Researcher: A small alanine, ringed by hydrophobic binder side chains, marks this site on the replicative helicase inhibitor G39P N-terminal domain-containing protein from an unclassified Curtobacterium.

The target is: MDLDETAKLLTVIAAYDNRNVTRETVVVWQQALGHLSLNVAQQAVVLHFKESTEYLKPGHVHAASKRVQDAHDRAARIETQRQAALTPAEITLDRAAHEADVAKWVTYYREHAHER

The starting minibinder, 77 residues long, is: QFEDMEEEMEEFMEEMEEPLMDAFDFLFDFFERNGGSADEADSILRNFQQNPFFRRFFRRNADRIERLRRRYRRRNS

Computed backbone of the complex, before any changes:
Amino acid sequence: MDLDETAKLLTVIAAYDNRNVTRETVVVWQQALGHLSLNVAQQAVVLHFKESTEYLKPGHVHAASKRVQDAHDRAARIETQRQAALTPAEITLDRAAHEADVAKWVTYYREHAHER
Amino acid sequence: QFEDMEEEMEEFMEEMEEPLMDAFDFLFDFFERNGGSADEADSILRNFQQNPFFRRFFRRNADRIERLRRRYRRRNS
């Protein structure tokens, strides 16, 4: 993440816990988390606030982002192995099932975004 | 002492005004991706407005923030 993306992440965090987004905080957090993509980091923030009441620090984002990335890598490996074994017809059906699963994840988040 | 802090906040807001405006635009997109209602988004904006740190930012950017809020309500009401 660059400085602008880090400010975006910190503003999302401030929506949860009302912290200030100072220039110094943005710089320090960018130095700690600059290797992460904003997409992975925001998922890690959501994961933290679903599972913990601890005040969110850069180390929590780093740990949660590792879990997010490991889960993504595992799912990608399983999908590659499944696709390598499929016939052309199975590949077409599998893509439809995958798109339906993605749609279910989007629906799930919409239904549960306002829950504690 | 407190007057000096107000002047430092003014200088800080000038540096951070566009990054924060972009960050609030991102925040609305974040809520939309996570299924946030228009009423939930309004509640969160009110909490930011009660934080003295963001007060001057909201006053300076009231029109831009209102446009983001209206866009969000149109898409999610």

Modeller: That alanine is the target's Ala15, where the binder's first two helices meet the site. All structures and binding changes here are computed predictions, not laboratory measurements.

Researcher: Is Asn47→Arg a better binder, a worse one, or equivalent?

Modeller: Better, by prediction. On binder helix 2, Asn47 only grazes target Asn18. Arginine hydrogen-bonds to the backbone of target Ala15, probably thanks to its longer reach. This candidate becomes the working design.

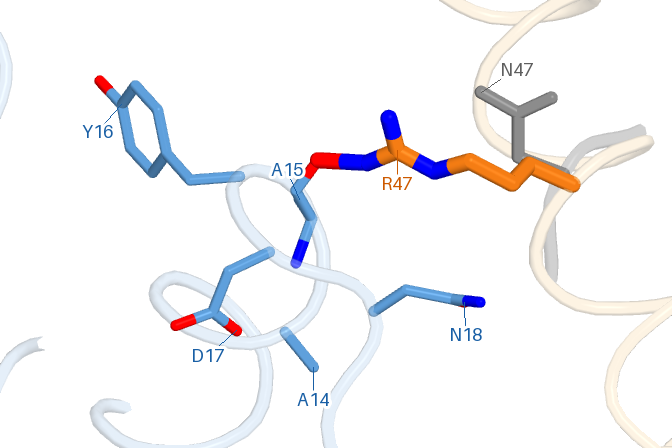
Asn47→Arg near target Ala15 and Asn18, with the old side chain gray, the new orange and target residues blue. The close-ups each come from a single predicted structure, whose polar contacts are dashed; only those that persist from model to model count as bonds in the text.

Researcher: With Met16→Phe and Pro19→Met, does the binder hold on any differently?

Modeller: Yes, it is predicted to hold better. On helix 1, Phe16 keeps methionine's contact with target Arg23 and adds Thr22. Pro19 hardly reaches target Asp4, whereas Met19 lies against Leu3, Asp4 and Ala7. The added packing apparently outweighs losses elsewhere, including binder Glu15's salt bridge to Arg23. Both swaps stay, though neither can be credited alone.

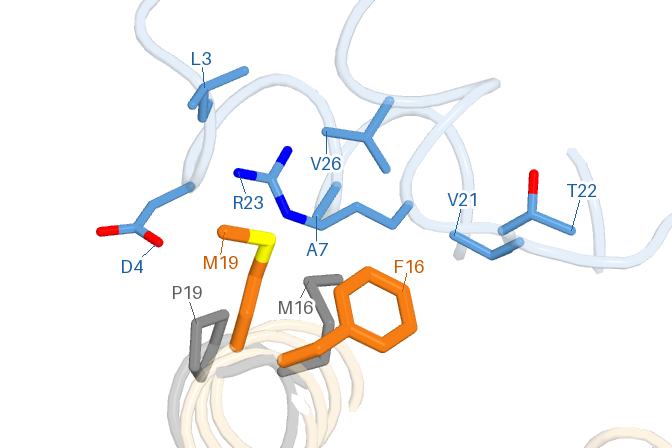
Met16→Phe and Pro19→Met near target Leu3, Asp4, Ala7, Thr22 and Arg23.

Researcher: Is Phe48→Leu with Phe54→Val affinity-enhancing, affinity-reducing or neutral?

Modeller: Strongly affinity-reducing, as modelled. In the working design, Phe48 covers target Ala14 and Ala15, and Phe54 meets Val21. Smaller side chains may leave gaps, but this candidate has no reliable pose to inspect.

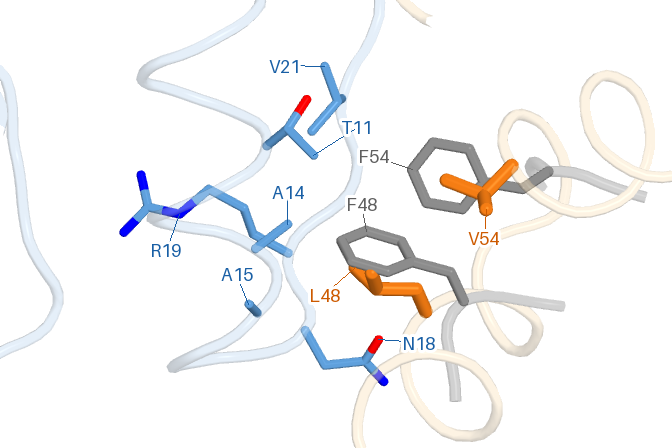
Phe48→Leu and Phe54→Val near target Ala14, Ala15 and Val21.

Researcher: Evaluate Phe12→Tyr with Phe30→Tyr: better, worse or equivalent?

Modeller: Far worse in predicted binding. Position 12 still contacts target Arg23, but the binder shifts, and position 30 leaves target Val12, Tyr16 and Val46 for Tyr109. A hydroxyl may suit that hydrophobic patch poorly, though the swaps are not separated.

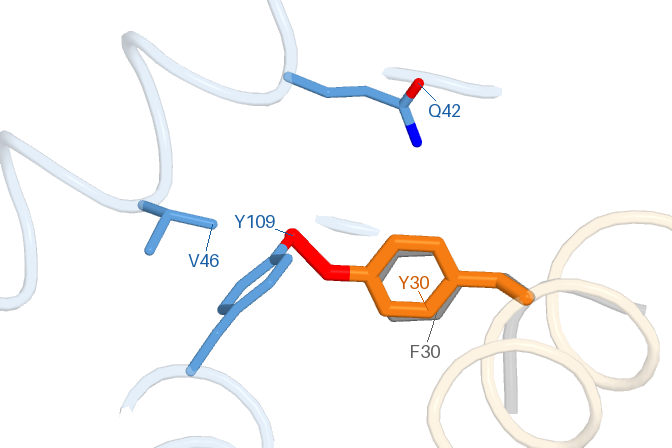
Phe30→Tyr with target Gln42, Val46 and Tyr109.

Researcher: Do Phe48→Leu and Arg75→Met change the hold?

Modeller: Yes, the modelled hold is much weaker. Leu48 keeps target Ala14 but trades Ala15 for Asn18, whose backbone gains a hydrogen bond from binder Asn51. On helix 3, position 75 loses only a faint contact with target Tyr108, so uncovering Ala15 seems the likelier cause.

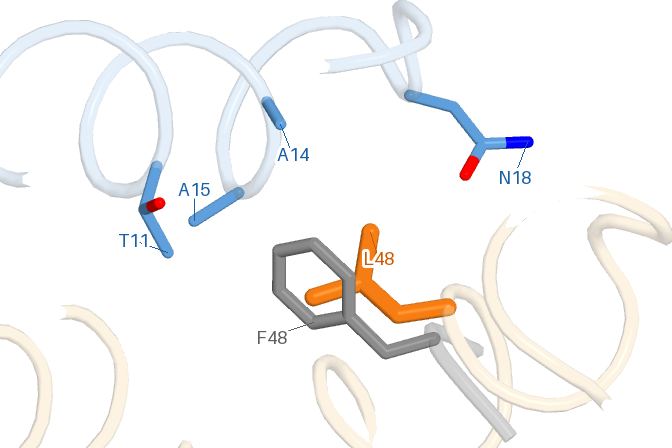
Phe48→Leu near target Ala14, Ala15 and Asn18.

Researcher: How would you classify Ile44→Asp?

Modeller: As sharply reducing predicted affinity. Ile44, on helix 2, rests on target Ala15, while aspartate finds no lasting partner. The binder moves, and its Phe30 loses target Tyr16. A carboxylate is probably costly to bury against alanine's methyl group.

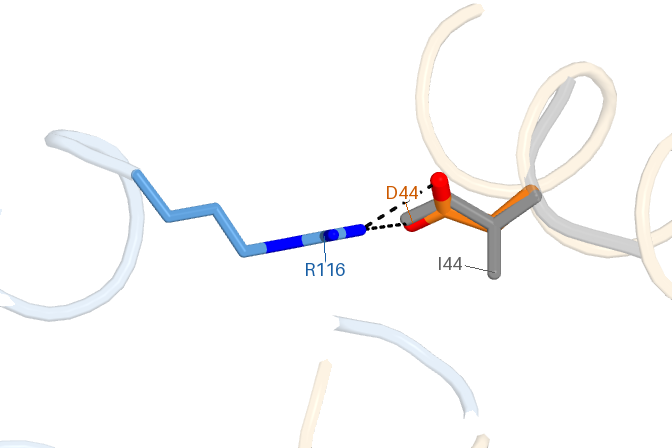
Ile44→Asp with target Arg116, the old binder overlaid on the new pose.

Researcher: Is Ala23→Gln with Arg74→His better, worse or equivalent?

Modeller: A far worse binder, by prediction, with no trustworthy pose. Ala23 on helix 1 sits against target Lys8 and Thr11, while Arg74 merely brushes Glu115 and Arg116. Glutamine may be too bulky where the helices meet.

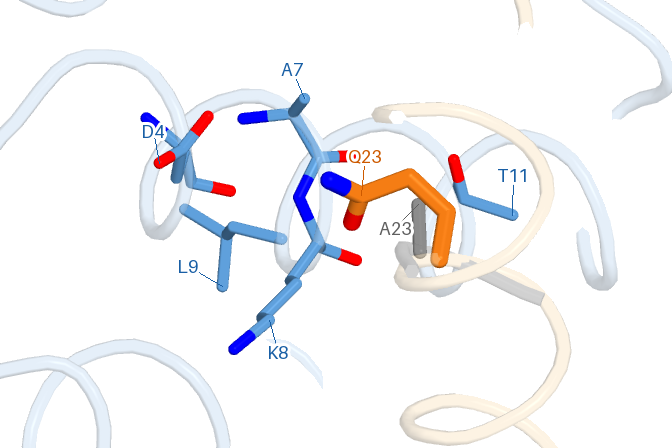
Ala23→Gln, overlaid on the earlier pose, near target Lys8 and Thr11.

Researcher: If we swap in Met19→Gln and Phe48→Trp, does the grip change?

Modeller: Yes, the computed grip weakens greatly, and the binder's placement is uncertain. Glutamine brings polarity where Met19 meets target Leu3 and Ala7, and tryptophan may crowd Ala14 and Ala15. Either could be responsible.

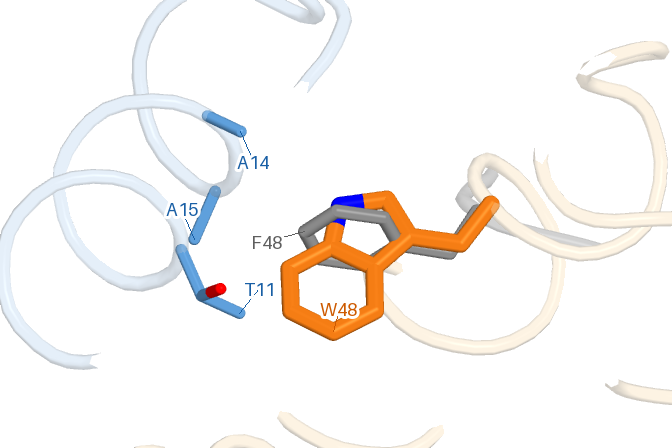
Phe48→Trp, overlaid on the earlier pose, near target Thr11, Ala14 and Ala15.

Researcher: Is Arg74→Tyr enhancing, reducing or neutral?

Modeller: About neutral for predicted affinity. Arg74, near the end of helix 3, only skims target Glu115 and Arg116, and tyrosine makes no consistent contact. Little seems at stake there, and the working design keeps arginine.

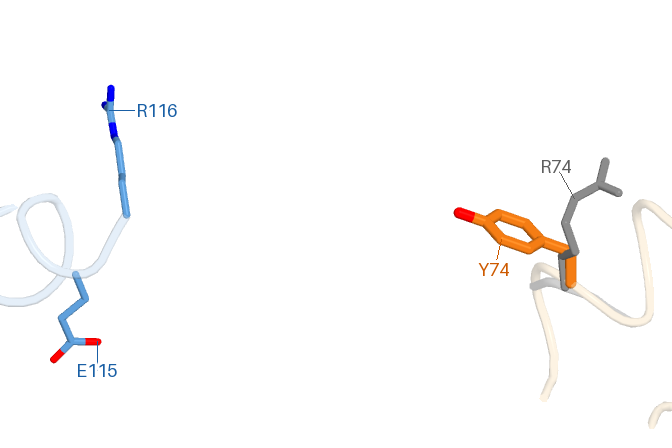
Arg74→Tyr with target Glu115 and Arg116.

Researcher: How does Phe12→Glu with Asp25→Ala compare?

Modeller: It is a better binder, as predicted. Phe12 leans on target Arg23, which Glu12 scarcely reaches, and position 25 has no regular target contact before or after. The contacts do not explain the gain. Both helix 1 swaps join the working design.

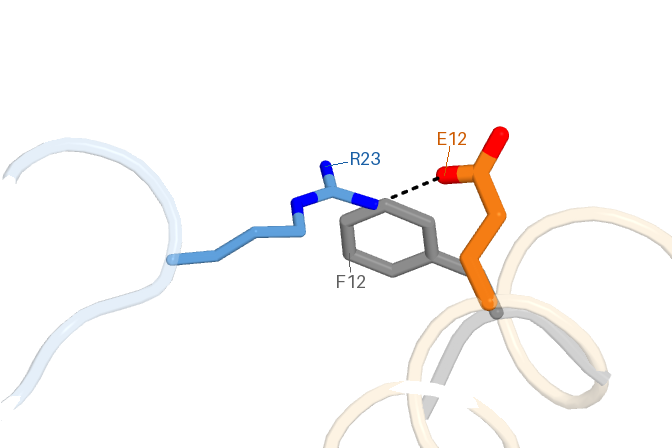
Phe12→Glu with target Arg23.

Researcher: Does Phe26→Tyr hold on any differently?

Modeller: Yes, it is expected to hold less well. Either ring on helix 1 lies against target Lys8, Val12 and Leu38, and binder Phe54 even gains target Ala14. The contacts offer no clear reason, although partly burying a hydroxyl could carry a cost.

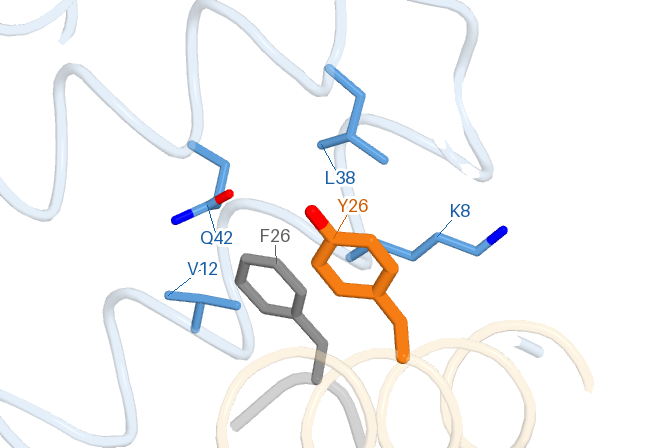
Phe26→Tyr near target Lys8, Val12, Leu38 and Gln42.

Researcher: Which class does Ile44→Thr fall into?

Modeller: Affinity-reducing, in the prediction. Threonine still touches target Ala15, but binder Arg47 loses its packing against Asn18. The setback is milder than with aspartate, suggesting that position 44 prefers hydrophobic bulk and tolerates a hydroxyl better than a charge.

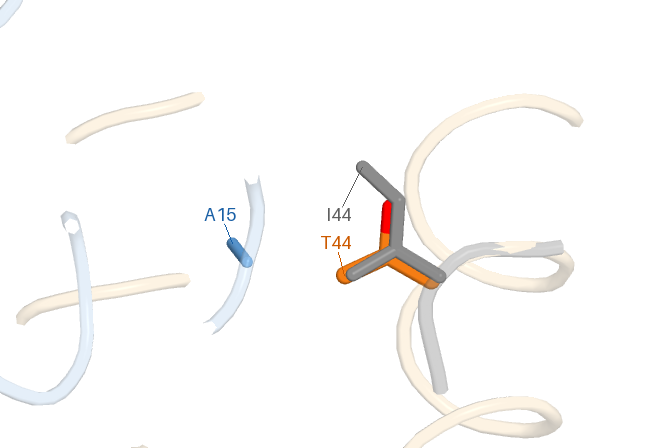
Ile44→Thr beside target Ala15.

Researcher: Evaluate Phe48→Tyr: better, worse or equivalent?

Modeller: Far worse in modelled binding. Tyrosine still covers target Ala14 and Ala15 and adds hydrogen bonds to the Thr11 and Ala15 backbone. However, binder Leu27 loses Ala15, and Arg47 loses Asn18. Accommodating the hydroxyl seems to disturb neighboring packing, a cost that new hydrogen bonds need not repay.

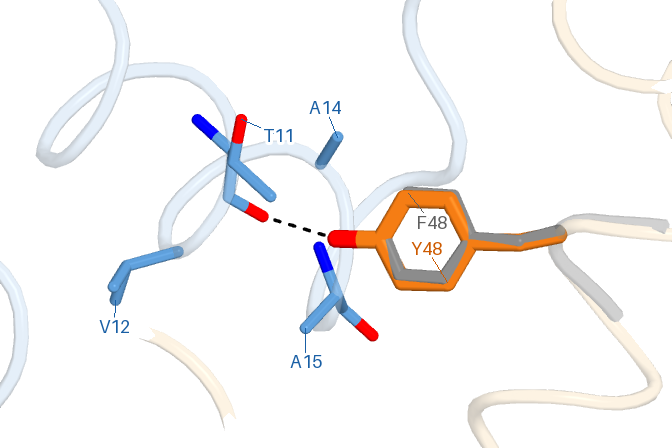
Phe48→Tyr near target Thr11, Ala14 and Ala15.

Researcher: Would Met19→Glu with Phe53→Gly alter the hold?

Modeller: Yes, the predicted hold drops steeply. Glu19 gives up target Leu3 and Ala7 and puts its negative charge beside Asp4. On helix 3, Phe53 spans target Asn20, Val21 and Thr22, whereas glycine just grazes Asn20. Binder Leu20 also loses Val21, and Asn51 its hydrogen bond to Asn20. Repulsion and lost packing may both contribute.

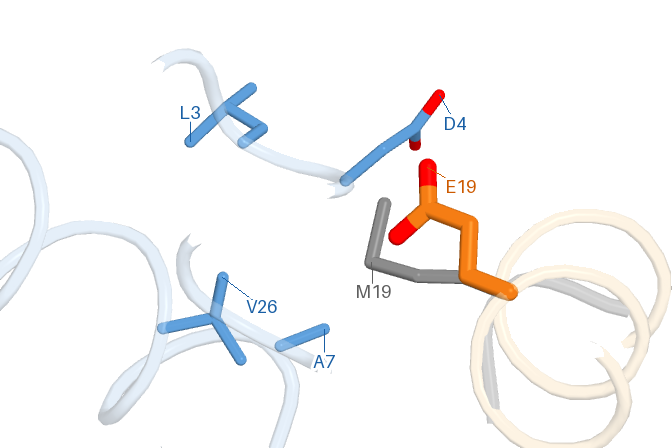
Met19→Glu near target Leu3, Asp4 and Ala7.

Researcher: Classify Phe48→Pro with Phe53→Leu.

Modeller: Strongly affinity-reducing, as computed, with no dependable pose. This candidate removes the rings covering target Ala14, Ala15 and the Asn20 to Thr22 loop. Proline may also distort helix 2, but the effects cannot be told apart.

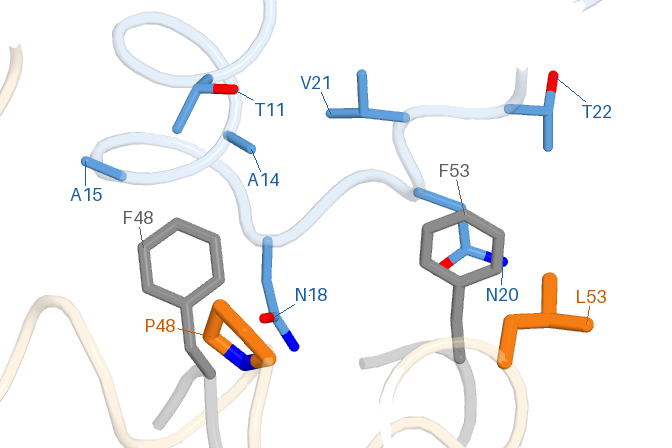
Phe48→Pro and Phe53→Leu, overlaid on the earlier pose, near target Ala14, Ala15, Asn20 and Val21.

Researcher: Is Leu20→Trp with Asp22→Glu better, worse or equivalent?

Modeller: Much worse for predicted binding. On helix 1, Leu20 meets target Val21, and tryptophan also reaches Ala7, Thr11 and Val26. Despite new hydrogen bonds elsewhere, binder Ala23 and Phe24 stop packing against Thr11, and Phe16 loses Thr22. Asp22 only brushes target Lys8, while Glu22 approaches the similarly charged Asp4. Crowding, repulsion or both could explain it.

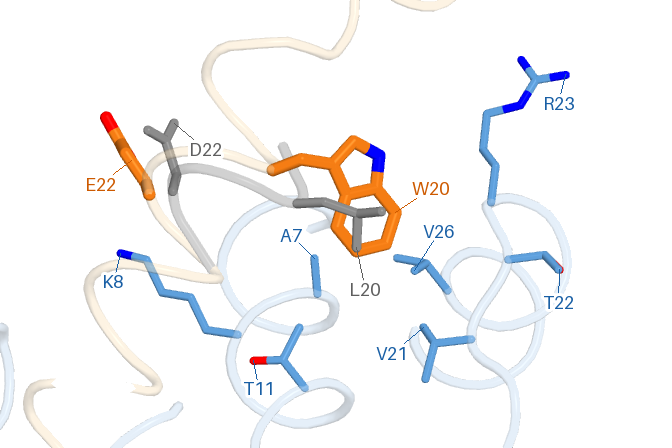
Leu20→Trp and Asp22→Glu near target Ala7, Lys8, Thr11, Val21 and Val26.

Researcher: Which design is best overall?

Modeller: The one carrying Asn47→Arg, Met16→Phe, Pro19→Met, Phe12→Glu and Asp25→Ala. It is predicted to bind far better than the start, with a confidently modelled interface.

Its sequence is: QFEDMEEEMEEEMEEFEEMLMDAFAFLFDFFERNGGSADEADSILRRFQQNPFFRRFFRRNADRIERLRRRYRRRNS

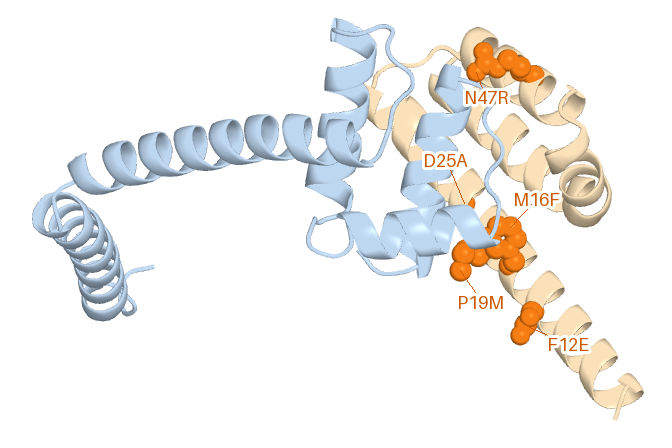
The final complex, with the target pale blue, the binder pale orange and changed side chains as orange spheres.

Researcher: What does this target want from a binder?

Modeller: The predictions favor closely fitted hydrophobic cover over the target helix from Lys8 to Tyr16. Binder helix 1 supplies a small Ala23 among Phe24, Phe26, Leu27 and Phe30. Helix 2 places Ile44 and Phe48 on target Ala15, with Arg47 reaching its backbone. Binder Phe16, Leu20, Phe53 and Phe54 cover the target's Asn20 to Arg23, Asn51 hydrogen-bonds to Asn20, and Met19 extends the packing to target Leu3 and Ala7.

They disfavor tyrosine at binder positions 26 and 48 and polar residues at 44. Paired swaps also caution, less certainly, against tyrosine at 30, extra bulk at 20 or 23, replacing the phenylalanines at 48, 53 or 54, and bringing acidic side chains close to target Asp4.